Nanobody binding to an SHSP domain-containing protein from Acidobacteriota

A binder at this site had to cover the nonpolar side chains of a helical stretch and its neighboring strand while accommodating the charged groups among them. Burying hydrocarbon is generally favorable, but burying a charge without a partner is costly. The structures and outcomes described here are predictions from a structural model, and none was verified by experiment.

Target sequence: MEQKKGTPASEAAASVERVTEPKATIKIEGQEFELDAALAQEDKTLKVVLQPHFASVENANITREVKEGKLTVTIVKRAQHKGAR

Starting nanobody sequence: QVQLVESGGGVVQPGRSLRLSCAASGSGGHVLGVGWYRQAPGKQRELVASIPVVGAKINYADSVKGRFTISRDNSKNTMYLQMNSLKPEDTAVYYCYAELLLTDDDGDPYKYNYWGQGTQVTVSS

Folding the sequences together gives this model.
């Protein structure tokens, strides 16, 4: 009686994500708009761009998702943080 | 290094139109916003119109709303100001402006503002 053997390496290859669209969707404070994808890929850069318009970005949770080459960045204001504001 | 060059200024009669152009040259950074300011003799430079990259909301000074239209052709790195129904109080030097996000030697982003040399608009009979 022989057992089937798994090959987990092939599943990792299928999860490659690429940003191919020039614009990214930014979701923050219930608003949604587009921004050049190059400005949205790193937290440091994104915060510099958004801080004058959305001060909450400084202490927000930032998550990124790529679907069909389109980057979506979701920015959610954190509840009161332990340790400091 | 970025250079901004305005064109399209001139002398016109009240009620006429002018179209200003602002061509950007050079490289580096990402544009965060573009716009037009003007300065009349003896006055402070004031915002006329701007297009920010965040929120896509075009801003106009109250004194030009309904008469001036700002637009941008990203494929040509060129911005325009269509000025209709010109009045003597629109007489000023018009400057285009660009705010860019640049990167310093340590890789940290920072903002920097570039200004054109200005183009004269004179509205008089």
């Amino acid at each position: 009686m022989e057992q089937k053997k798994g090959t987990p390496a092939s599943e990792a290859a299928a999860s490659v994500e690429r940003v191919t669209e020039p614009k990214a969707t930014i979701k923050i404070e219930g608003q949604e708009f587009e921004l050049d994808a190059a400005l949205a890929q790193e937290d440091k850069t994104l915060k510099v761009v958004l801080q004058p318009h959305f001060a909450s970005v400084e202490n927000a949770n930032i998550t990124r998702e790529v679907k069909e080459g389109k980057l979506t960045v979701t920015i959610v204001k954190r509840a009161q943080h332990k340790g400091a504001r | 290094q970025v250079q901004l060059v305005e064109s399209g200024g001139g002398v016109v009669q009240p009620g006429r139109s002018l179209r200003l152009s602002c061509a950007a040259s050079g490289s580096g950074g990402h544009v965060l916003g573009v716009g037009w300011y003007r300065q009349a003799p003896g006055k402070q430079r004031e915002l006329v119109a701007s297009i920010p990259v965040v929120g896509a909301k075009i801003n106009y000074a109250d004194s030009v709303k309904g008469r001036f239209t700002i637009s941008r052709d990203n494929s040509k790195n060129t911005m325009y100001l269509q000025m209709n129904s010109l009045k003597p109080e629109d007489t000023a030097v018009y400057y285009c402006y660009a705010e860019l996000l640049l990167t310093d030697d340590d890789g940290d982003p920072y903002k920097y503002n570039y200004w054109g040399q200005g183009t004269q608009v004179t509205v008089s009979s």

Residues are numbered sequentially along each chain, without an antibody numbering scheme. At the outset, the nanobody's CDR1 lay against target Leu39 and Val49, its CDR2 against Phe33, Leu35, Leu50, His53 and Phe54, and its CDR3 against Lys44 and Val48. All mutations were in the nanobody, and each variant was made from and compared with the best design so far, called the parent sequence.

1. The first variant carried V53I/P109Q. Val53 in CDR2 had rested on target Leu35, and Pro109 in CDR3 on target Lys44 and Val48. This variant was predicted to bind less tightly than the parent sequence. It could not be placed reliably on the target, so its contacts were unknown. Glutamine lacks the ring with which proline restrains a backbone, and isoleucine needs more room than valine; either might have mattered.

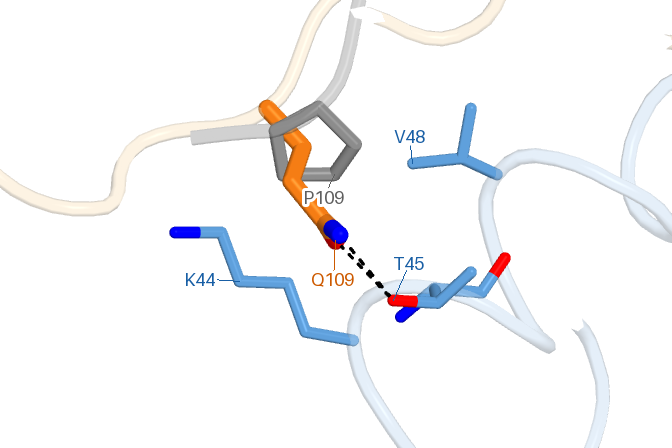
P109Q is shown near target Lys44, Thr45 and Val48, with the old side chain gray, the new one orange and target residues blue. In every panel, a dashed line is a polar contact in that particular model; the text follows the consensus of the predictions, so the two can differ.

2. L101P/G107F/D108V altered CDR3, where Leu101 touched target Val48, Gly107 grazed Lys44 and Asp108 formed a salt bridge with that lysine. The predicted effect on binding was negative, and no dependable binding geometry emerged. Valine could not replace the charge of Asp108, while adding a proline and removing a glycine may have reshaped the loop. These causes could not be separated.

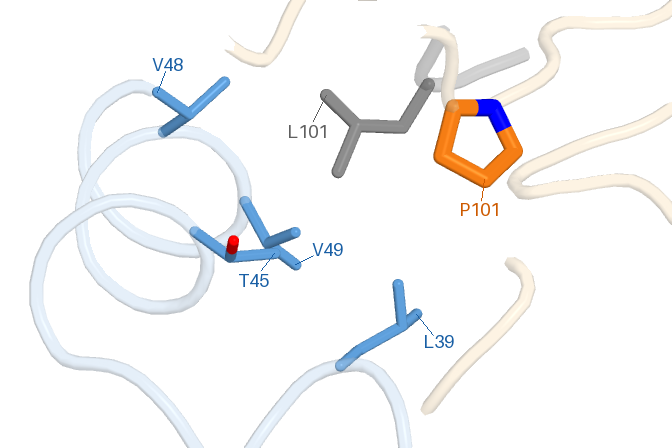
L101P is laid onto the parent's pose beside target Leu39, Thr45, Val48 and Val49.

3. H30G removed the CDR1 side chain that lay against target Leu39. This mutation was expected to make binding weaker. The model no longer settled on a clear complex. Glycine offers no side chain to cover a leucine and also loosens the backbone, which suggested that position 30 needed some bulk.

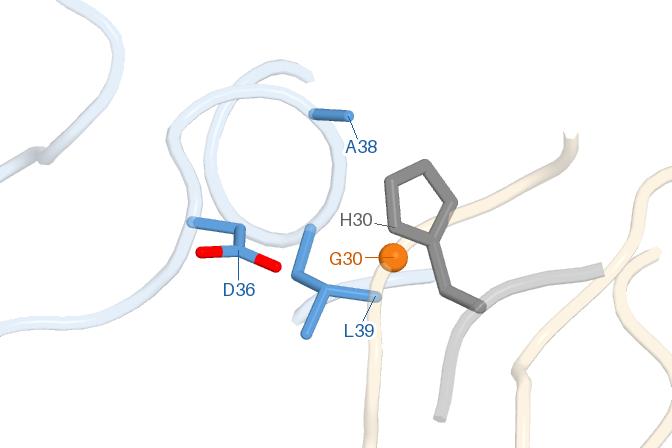
H30G is shown with target Asp36, Ala38 and Leu39.

4. K111R exchanged one basic residue for another in CDR3. Lys111 had leaned on target Val48 and donated a hydrogen bond to its backbone. The variant was predicted to bind more tightly and became the parent sequence. Arg111 kept those interactions, bonded to the backbone of Val49 as well, and reached target Pro52. Its broad guanidinium group probably spanned neighboring carbonyls better than an amine could. Elsewhere, nanobody Leu101 gained contact with Val49, and Val53 left target Leu35.

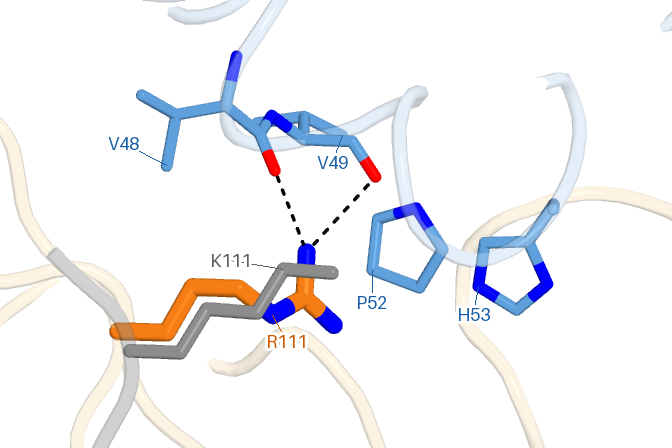
K111R is shown with the old binder laid onto the new pose, near target Val48, Val49, Pro52 and His53.

5. V54L/D108G/R111P touched both CDR2 and CDR3. Val54 had nestled among target Phe33, Leu50, His53 and Phe54, Asp108 had paired with Lys44, and Arg111 had bonded to the helix backbone. The computed effect on binding was strongly negative, and the placement became uncertain. Glycine and proline could supply neither polar interaction, and leucine may have crowded the space around position 54, but no single mutation could be blamed.

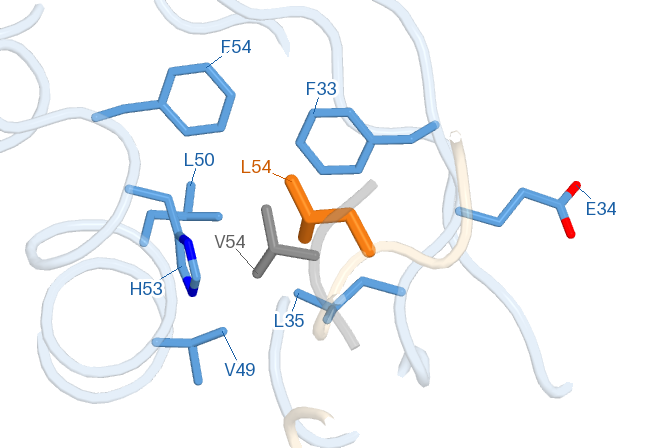
V54L is shown among target Phe33, Glu34, Leu35, Val49, Leu50, His53 and Phe54.

6. D105Y replaced a CDR3 aspartate that had no lasting contact with the target. Adding it was expected to leave binding essentially unchanged. Tyr105 found no stable partner either, presumably because this part of the loop faced solvent, and the mutation was not kept.

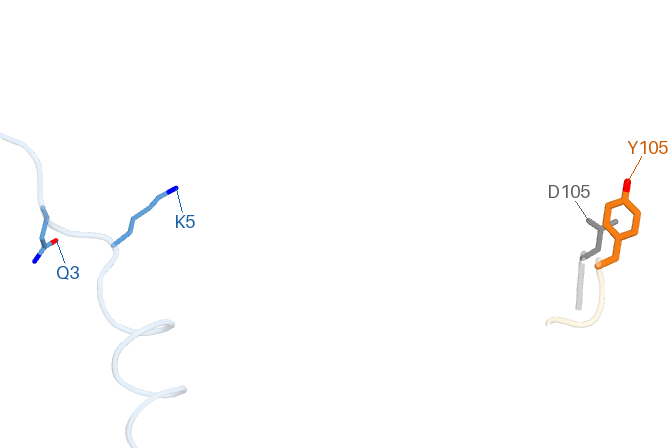
D105Y is shown with target Gln3 and Lys5.

7. L101E/G107R/P109A changed Leu101, which covered target Val48 and Val49; Gly107, at the fringe of Lys44; and Pro109, which met Lys44, Thr45 and Val48. The variant was predicted to bind much less tightly than the parent sequence. Its position on the target was unresolved. A carboxylate beside valines, an arginine near a lysine and the loss of the proline ring were all plausible liabilities.

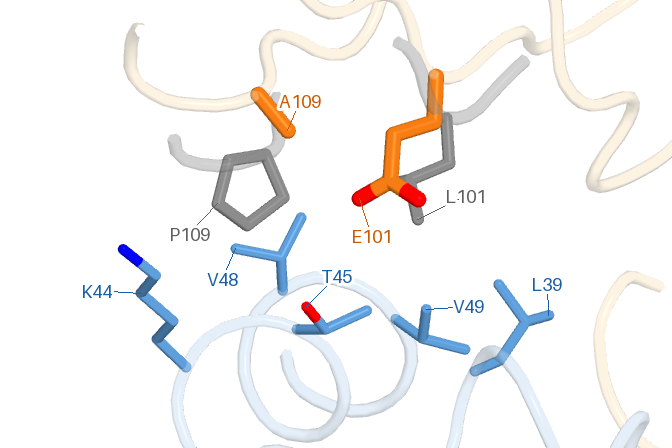
L101E and P109A are laid onto the parent's pose beside target Leu39, Lys44, Thr45, Val48 and Val49.

8. D105R reversed the charge of Asp105, which still lay clear of the target. The predicted effect on binding was neutral, and the parent sequence was retained. Arg105 made no persistent contact, although nanobody Val54 slipped away from target Phe54. With acidic, aromatic and basic residues faring alike, position 105 appeared to contribute little.

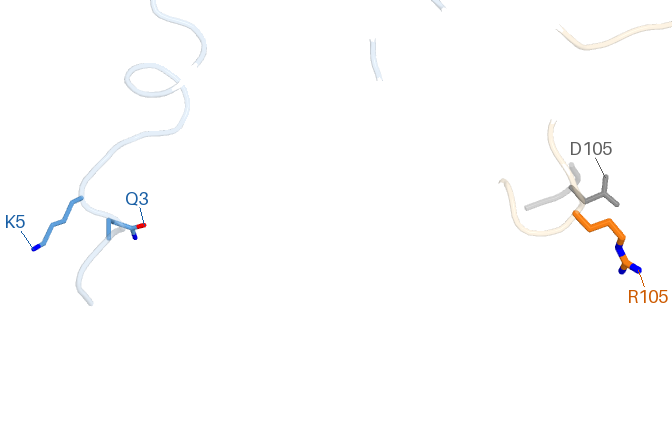
D105R is shown with target Gln3 and Lys5.

9. H30Y/P52V replaced His30, which rested on target Leu39, and the nanobody's Pro52, a CDR2 residue without a regular partner. The pair was expected to make binding tighter, and both mutations entered the parent sequence. Tyr30 kept the Leu39 contact and also lay against target Asp36, forming a hydrogen bond with it, whereas Val52 only brushed His53. The larger ring offered the more obvious explanation, but neither mutation was tested alone.

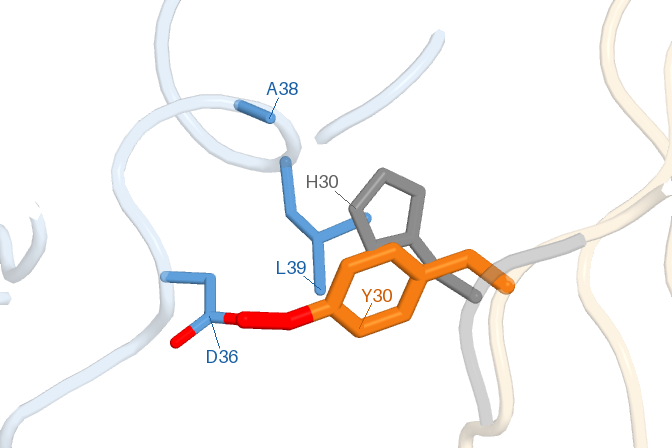
H30Y is shown with target Asp36, Ala38 and Leu39.

10. P109E put an acid in place of the proline that sat against target Lys44, Thr45 and Val48. This variant was predicted to bind less tightly. Glu109 touched Thr45 and hydrogen-bonded to it, but lost the other contacts and approached the like charge of target Glu42. Nanobody Leu101 left Val48, and Tyr30 traded its Asp36 hydrogen bond for contact with Ala38. Repulsion may have contributed, although the earlier results with glutamine and alanine were also consistent with a need for proline's compact, rigid ring.

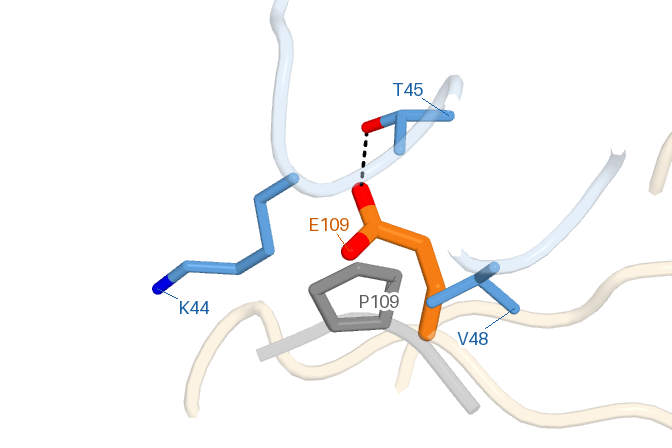
P109E is shown with target Lys44, Thr45 and Val48.

11. L101V shortened the CDR3 side chain that covered target Val48 and Val49. Its computed effect on binding was neutral, so it was not adopted. Val101 contacted Leu39 instead, while Tyr30 again gained Ala38 and lost its hydrogen bond to Asp36. One nonpolar contact apparently served about as well as another here.

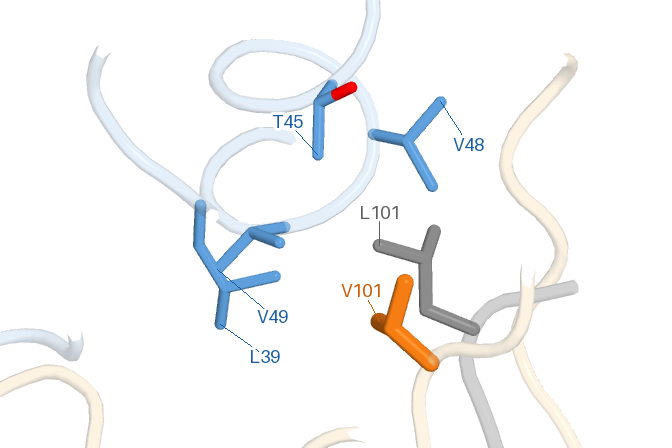
L101V is shown with target Leu39, Thr45, Val48 and Val49.

12. V52D introduced a carboxylate where nanobody Val52 had skimmed target His53. The mutation was expected to make no real difference to binding, and valine stayed. Asp52 did press against His53 and form a hydrogen bond with it. The cost of stripping water from the carboxylate may have offset that gain.

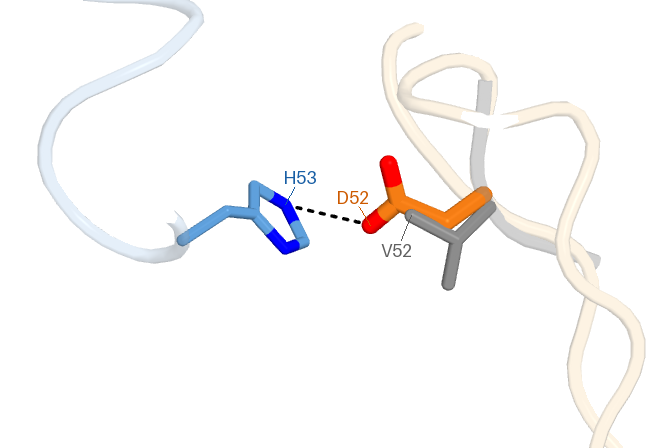
V52D is shown with target His53.

13. Y30M/P109T replaced Tyr30, the partner of target Asp36 and Leu39, and Pro109, the partner of Lys44, Thr45 and Val48. The variant was predicted to bind far less tightly than the parent sequence, and the model gave no trustworthy arrangement of the chains. Loss of the proline had already proved unfavorable by itself, so the cost of exchanging an aromatic ring for flexible methionine remained unclear.

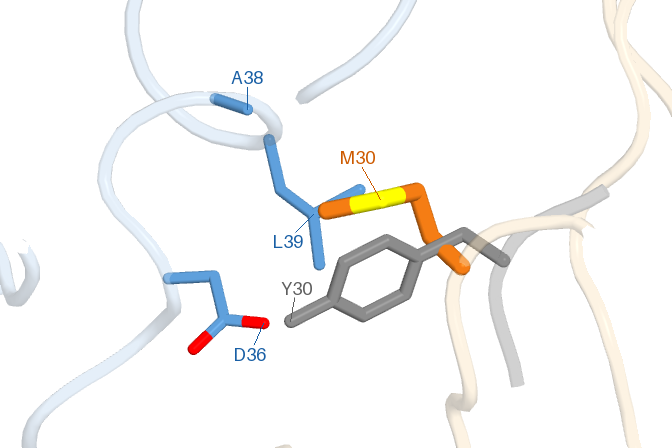
Y30M is shown with target Asp36, Ala38 and Leu39.

14. Y30H/R111I returned histidine to the position facing target Asp36 and Leu39 and removed the arginine that bonded to the Val48 and Val49 backbone. The predicted effect on binding was neutral, and the parent sequence stood. His30 preserved the Asp36 hydrogen bond and the Leu39 contact. Ile111 touched only Val48, while nanobody Leu101 shifted from Val48 toward Leu39 and Thr45. The arginine's hydrogen bonds thus seemed dispensable, perhaps because nonpolar contact compensated.

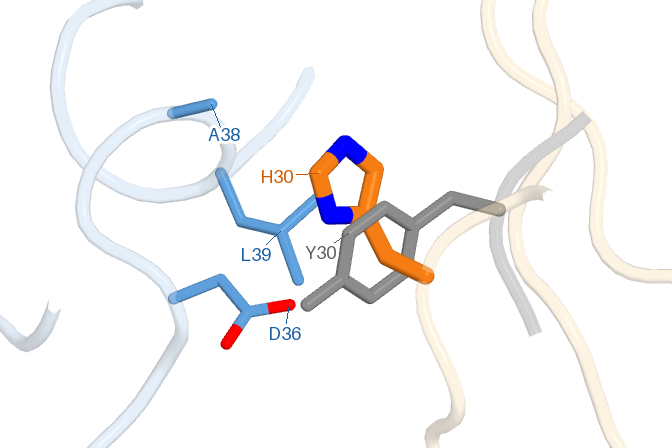
Y30H is shown with target Asp36, Ala38 and Leu39.

15. V54W placed the largest side chain where nanobody Val54 fitted against target Phe33, Leu50 and His53. Adding it was expected to make binding much weaker. Trp54 nevertheless kept those neighbors and reached Leu35 and Val49, while Tyr30 lost its Asp36 hydrogen bond. The contacts alone did not explain so large a decline. The indole may have been too bulky to seat without strain, a reading compatible with the earlier variant containing leucine here.

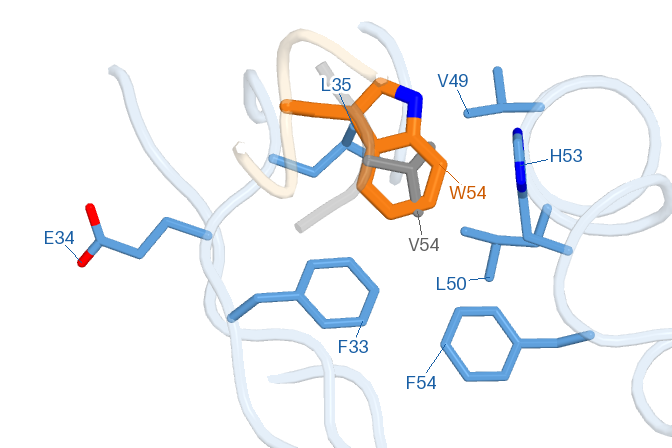
V54W is shown among target Phe33, Glu34, Leu35, Val49, Leu50, His53 and Phe54.

16. L101V/T103I/R111I placed branched hydrocarbons along CDR3. Leu101 had covered target Val48 and Val49, Thr103 had lacked a consistent contact, and Arg111 had bonded to the helix backbone while touching Val48 and target Pro52. The variant was predicted to bind more tightly, and all three mutations were kept. Val101 met Leu39 and Val49, Ile103 reached Thr45, and Ile111 rested on Val48. Tyr30 gained Ala38 and gave up its Asp36 hydrogen bond. A broader nonpolar face against the helix was the likely benefit. L101V and R111I had appeared in neutral variants, which pointed toward T103I, but the mutations may have worked only in combination.

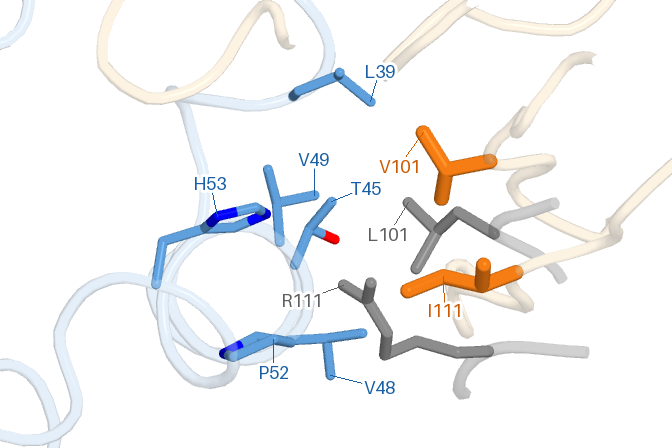
L101V and R111I are shown with target Leu39, Thr45, Val48, Val49, Pro52 and His53.

This last variant, H30Y/P52V/L101V/T103I/R111I relative to the start, was the best overall. It was predicted to bind far more tightly than the starting nanobody, and its interface was modelled with confidence.

Final nanobody sequence: QVQLVESGGGVVQPGRSLRLSCAASGSGGYVLGVGWYRQAPGKQRELVASIVVVGAKINYADSVKGRFTISRDNSKNTMYLQMNSLKPEDTAVYYCYAELVLIDDDGDPYIYNYWGQGTQVTVSS

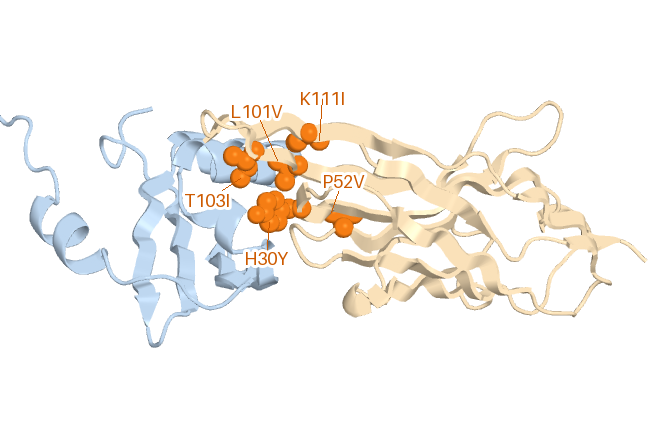
The final complex is shown with the target pale blue, the nanobody pale orange and side chains that differ from the start as orange spheres.

For this target, the predictions favored a closely fitted, mostly nonpolar surface. In CDR1, this meant an aromatic ring at position 30 over target Asp36, Ala38 and Leu39, with Leu32, which was never varied, on Val49. In CDR2, it meant a small valine at 54 against target Phe33, Leu50, His53 and Phe54. In CDR3, it meant aliphatic side chains at 101, 103 and 111 over target Leu39, Thr45, Val48 and Val49, and proline at 109 against Thr45 and Val48. Arginine was also favored over lysine at 111. Target Lys44 was held by a salt bridge from Asp108 and a backbone hydrogen bond from Gly107, although neither residue was tested alone.

The predictions argued against glycine at 30, tryptophan at 54 and replacement of Pro109, and they disfavored the combinations that put proline or glutamate at 101. Changes at 105 and an added hydrogen bond from 52 brought no computed gain, so additional contacts were not in themselves a sign of a better design.